# Editing a nanobody against a Pseudomonas cyclophilin-like protein

The target is a cyclophilin-like domain-containing protein from Pseudomonas, possibly just one domain of it: MNITIASIVKSTNNKILVEYSTPYGKSLSVFTGPPPKANQKLDVEINIDDEFIWGENLIPSTKNAPSISFDLGFTYITGELIAIEDDGCGALRIGDAIILISIEQKKIILPIFVDIIAKEISIHPTNI

The starting binder is a nanobody, numbered sequentially along its chain: QVQLQESGGGLVQPGGSLRLSCAASGFTVNDYNMSWVRQAPGEGREWVSSILRGGNRTYYADSVKGRFTIARDNVKNTLYLLMDSLKSDDTAVYYCARIDYGEGPSTSWGQGTQVTVSS

All structures here are computer models, and the effects on binding are predicted from them rather than measured.

1. The first variant makes the edit Y59W in the binder's CDR2 and is predicted to bind more weakly than the starting design. Tyr59 rests against the target's Phe74 and Lys119, where a flat ring suits both an aromatic neighbor and the carbon chain of a lysine. The tryptophan version cannot be placed reliably on the target, so crowding by its larger ring is only a possible explanation. The starting design remains the running best.

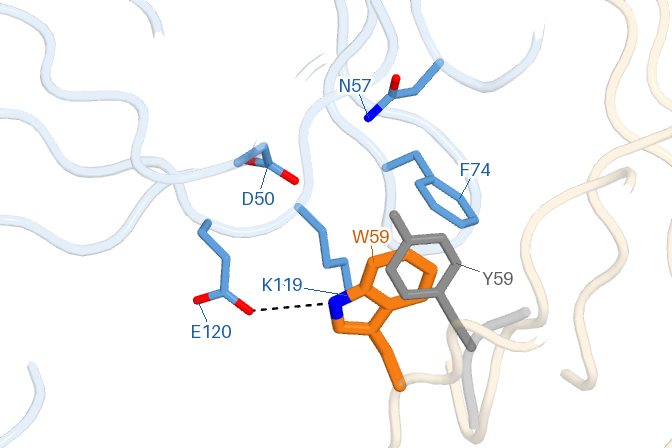
Y59W near the target's Phe74 and Lys119, with the old side chain in gray, the new one in orange and target residues in blue. Throughout, dashed lines are the polar contacts of just the one model drawn; the text follows the consensus of the predictions, so the two can differ.

2. With L52Q, also in CDR2, predicted affinity decreases sharply. The binder's Leu52 lies against the target's Asn57, while the glutamine variant has no dependable bound arrangement. Pairing one amide with another can look attractive, but hydrogen bonds need precise geometry, and leucine's shape may simply fit this spot better. Leucine stays.

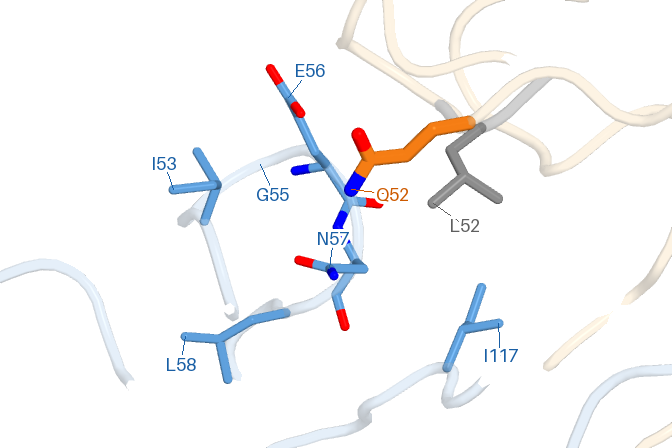
L52Q, with the variant overlaid on the earlier design's pose, near the target's Glu56, Asn57 and Ile117.

3. L52Y puts an aromatic ring at the same position and comes out behind the running best in the prediction. The model is unsure how this variant sits, so it cannot show what replaces leucine's contact with the target's Asn57. Tyrosine and glutamine are both longer and more polar than leucine, which suggests a preference for a compact, nonpolar side chain. The edit is dropped.

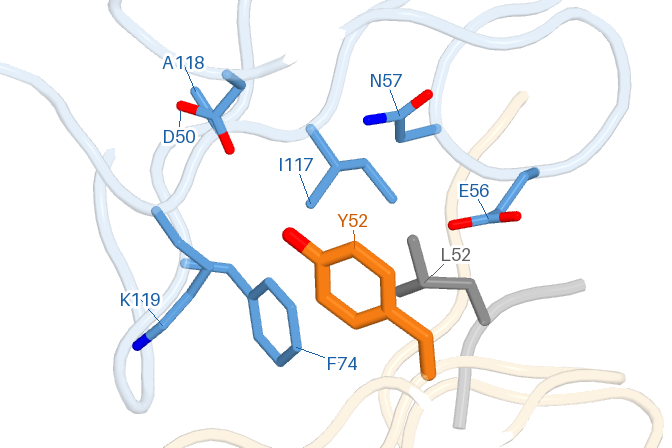
L52Y among the target's Asn57, Phe74 and Ile117.

4. One residue along CDR2, the R53Y variant is expected to be a much weaker binder. Arg53 lies across the target's loop residues Gly55 and Glu56, bringing a positive charge near an acidic side chain. Tyrosine, for which no trustworthy complex emerges, gives up both charge and flexibility, and either loss could matter. Arginine is retained.

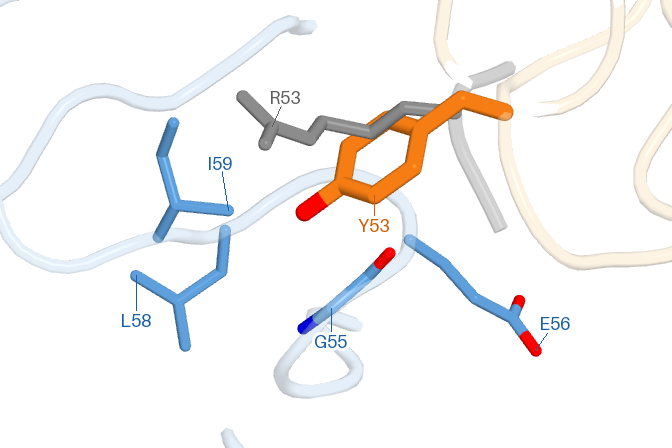
R53Y beside the target's Gly55 and Glu56.

5. E103R reverses a charge in CDR3 and leaves predicted affinity about the same. The binder's Glu103 only grazes the target's Lys63, and arginine finds no consistent partner. Such indifference to charge suggests that this position lies at the margin of the interface. The running best keeps its glutamate.

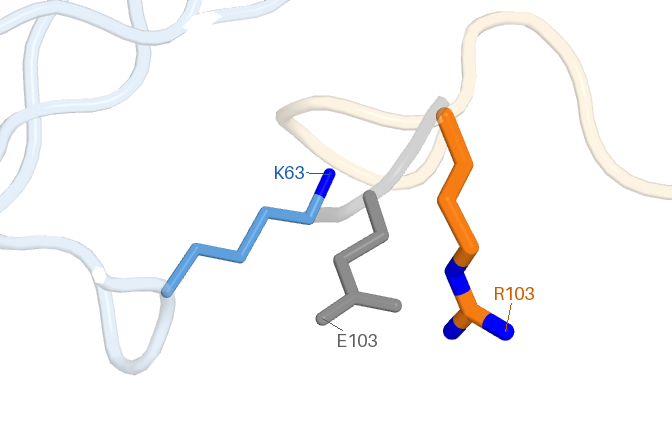
E103R near the target's Lys63, with the old binder overlaid on the new pose.

6. Predicted affinity is lower with Y101R, another CDR3 edit. The binder's Tyr101 sits on a largely hydrophobic patch formed by the target's strand residues Ile59, Tyr76 and Ile117. Arginine's contacts are uncertain, but a charged group is probably a poor substitute for a ring on this surface. The edit is not carried forward.

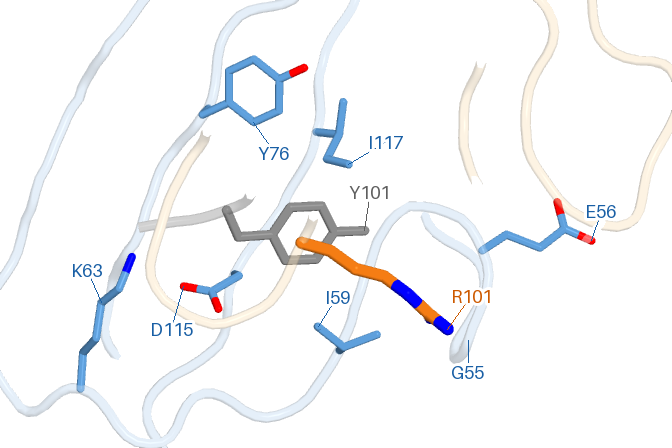
Y101R with the target's Ile59, Tyr76, Asp115 and Ile117.

7. Back in CDR2, Y59I comes out far behind in the prediction. It removes the ring that meets the target's Phe74 and Lys119, and the model settles on no convincing placement. Since both the smaller, branched isoleucine and the larger tryptophan lose ground, the site appears to suit a flat side chain of tyrosine's size. The binder keeps Tyr59.

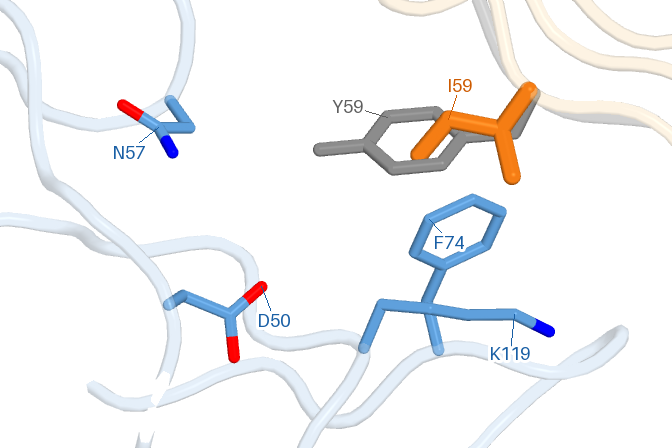
Y59I, with the variant superimposed on the earlier design's pose, near the target's Phe74 and Lys119.

8. The Y101F variant, which removes a hydroxyl group from CDR3, is predicted to bind more tightly. Tyrosine touches the target's Ile59, Tyr76 and Ile117. Phenylalanine keeps both isoleucines, loses Tyr76 in this model, and reaches Asn57, Asp115 and Ile116. Without a hydroxyl that needs water or a hydrogen-bond partner, the ring may settle more closely against the strands. This variant becomes the running best.

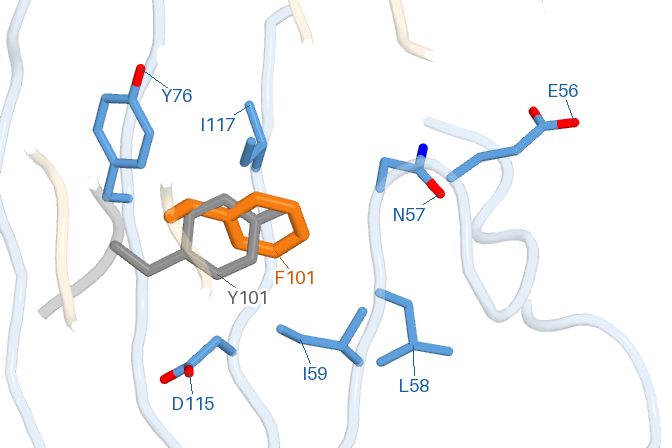
Y101F among the target's Asn57, Ile59, Tyr76, Asp115 and Ile117.

9. A97D, at the base of CDR3, comes out roughly level in the prediction. Alanine makes only glancing contact with the target's Leu72, and aspartate has no persistent contact at all. Neither seems to contribute much to the interface, and the running best retains Ala97.

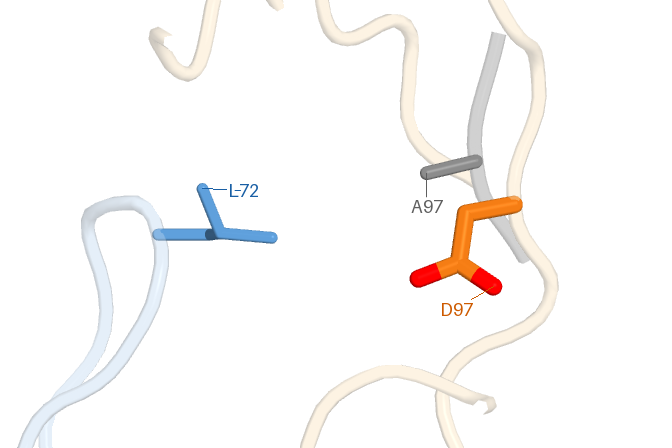
A97D near the target's Leu72.

10. With R53H in CDR2, predicted affinity is far lower. In the running best, Arg53 leans on the target's Gly55 and Glu56 and forms a hydrogen bond to the Gly55 backbone. Histidine is shorter and mostly uncharged at neutral pH, and its variant cannot be positioned with confidence. Together with the tyrosine result, this points to a need for arginine's reach, charge or hydrogen bonding. Arg53 stays.

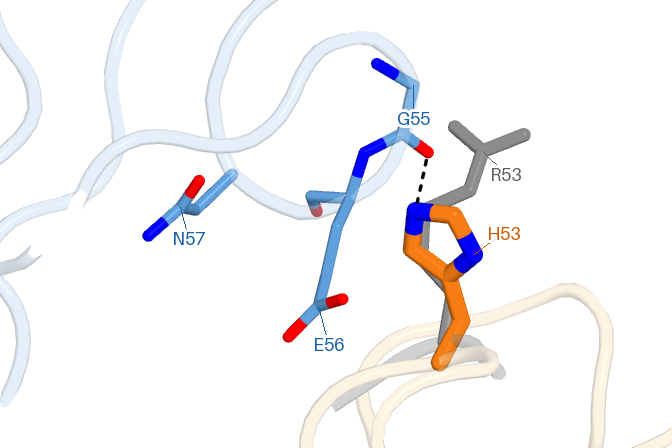
R53H beside the target's Gly55, Glu56 and Asn57.

11. Predicted affinity increases with T107I in CDR3. Threonine and isoleucine both touch the target's Leu72, so the likely difference is chemical: a partly polar side chain gives way to a pure hydrocarbon, a more natural partner for leucine. Elsewhere, the binder's Arg57 loses a packing contact with the target's Glu51. Ile107 nevertheless joins Phe101 in the running best.

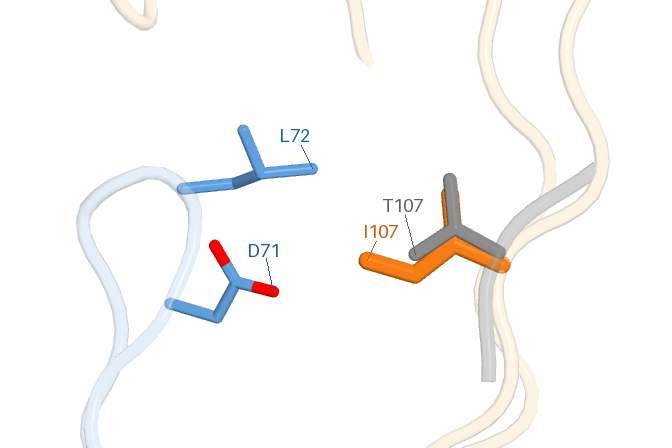
T107I next to the target's Asp71 and Leu72.

12. The CDR3 variant F101K is predicted to bind far more weakly. In the running best, Phe101 spreads across the target's Glu56, Asn57, Ile59, Tyr76, Asp115, Ile116 and Ile117. Despite the acidic residues in that group, lysine yields no reliable complex. As with arginine earlier, a positive charge apparently cannot make up for losing a ring over the hydrophobic patch. Phenylalanine is kept.

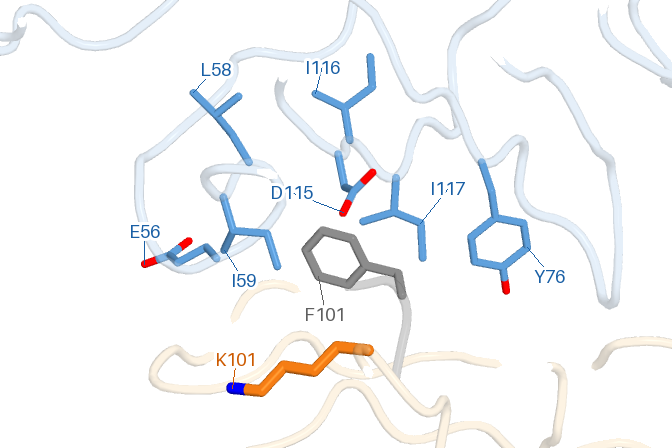
F101K, with the variant overlaid on the earlier design's pose, near the target's Ile59, Tyr76, Asp115 and Ile117.

13. This variant combines G54N in CDR2 with P105Y and I107V in CDR3, and it comes out ahead in the prediction. Where Gly54 only brushes the target's Glu56, Asn54 makes a hydrogen bond to the backbone of the target's Gly55. Tyr105 keeps proline's contact with the target's Tyr76 and also lies against Asp71, forming a hydrogen bond with it. Val107 meets the target's Leu72, as isoleucine does. The new hydrogen bonds plausibly help, but this comparison cannot divide the credit among the edits. All three enter the running best.

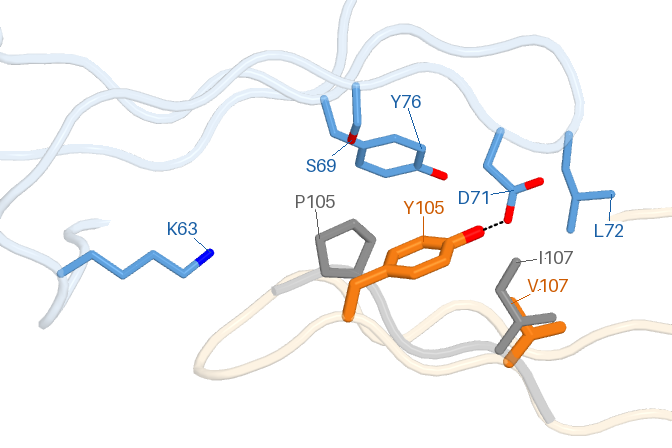
P105Y and I107V with the target's Asp71, Leu72 and Tyr76.

14. V107I restores isoleucine at this CDR3 position, and predicted affinity decreases. Both side chains touch the target's Leu72, so the contacts do not explain the difference. The variant does isolate one of the previous edits: with Asn54 and Tyr105 present, the prediction prefers valine, perhaps because its smaller size fits more easily. Val107 stays.

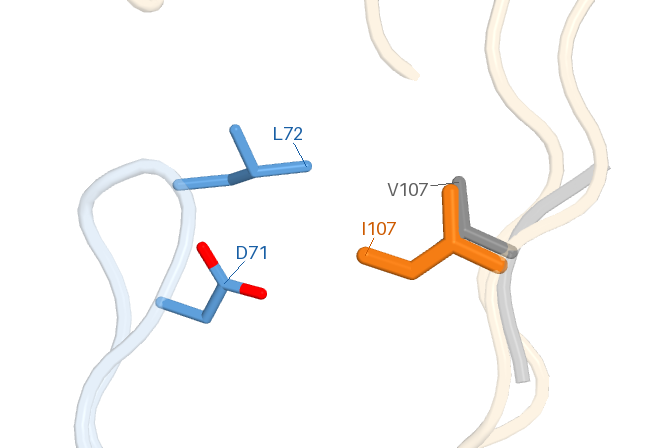
V107I next to the target's Asp71 and Leu72.

15. With N33V in CDR1, the nanobody is expected to be a stronger binder. Asn33 scarcely reaches the target's Glu56 and Ile117, whereas valine nestles against Ile117. The binder's Ile99 also gains a contact with the target's Leu72. Replacing a polar amide with a small hydrophobic group probably extends the nonpolar contact around Ile117, which the binder's Phe101 also touches. The edit is carried into the running best.

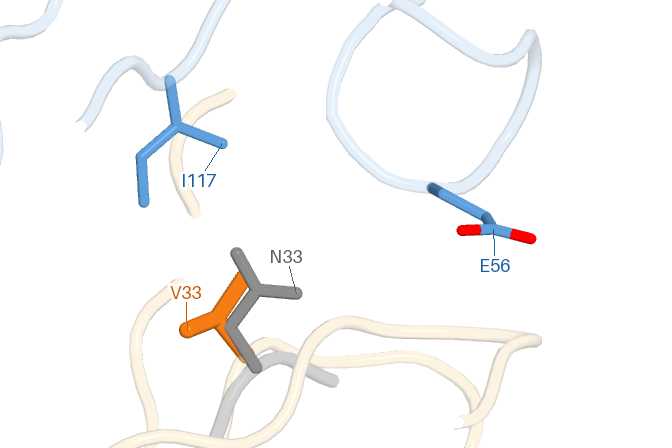
N33V near the target's Glu56 and Ile117.

The best design overall carries N33V, G54N, Y101F, P105Y and T107V. Its interface is modelled with confidence, and it is predicted to bind far more tightly than the starting design.

Its sequence is: QVQLQESGGGLVQPGGSLRLSCAASGFTVNDYVMSWVRQAPGEGREWVSSILRNGNRTYYADSVKGRFTIARDNVKNTLYLLMDSLKSDDTAVYYCARIDFGEGYSVSWGQGTQVTVSS

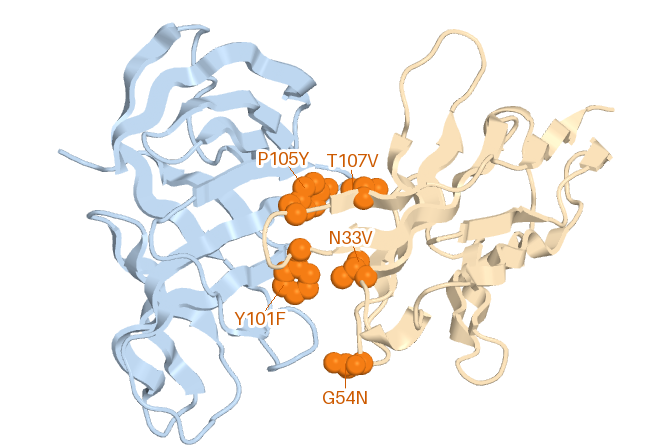
The whole final complex, with the target in pale blue, the binder in pale orange and side chains that differ from the start as orange spheres.

Against this target, the predictions favor well-fitted nonpolar side chains in two places. On the target's strands, the patch of Ile59, Tyr76 and Ile117 suits phenylalanine at binder position 101, with valine at 33 also covering Ile117. The target's loop residue Leu72 suits valine at binder position 107, alongside Ile99 and the framework residues Trp47 and Trp109, whose roles are inferred from contacts alone.

In CDR2, the predictions favor leucine at 52 against the target's Asn57, arginine at 53 over Gly55 and Glu56, and tyrosine at 59 against Phe74 and Lys119. Further polar contacts complete the modelled interface, though none is tested on its own. The binder's Asn54 bonds to the target's Gly55 backbone, its Tyr105 bonds to Asp71, and its Arg57 bonds to the Glu51 backbone while forming a salt bridge with Glu56.

The predictions disfavor arginine or lysine at binder position 101, tyrosine or histidine at 53, glutamine or tyrosine at 52, and tryptophan or isoleucine at 59. The charge changes tried at 97 and 103, where the binder hardly meets the target, make little predicted difference.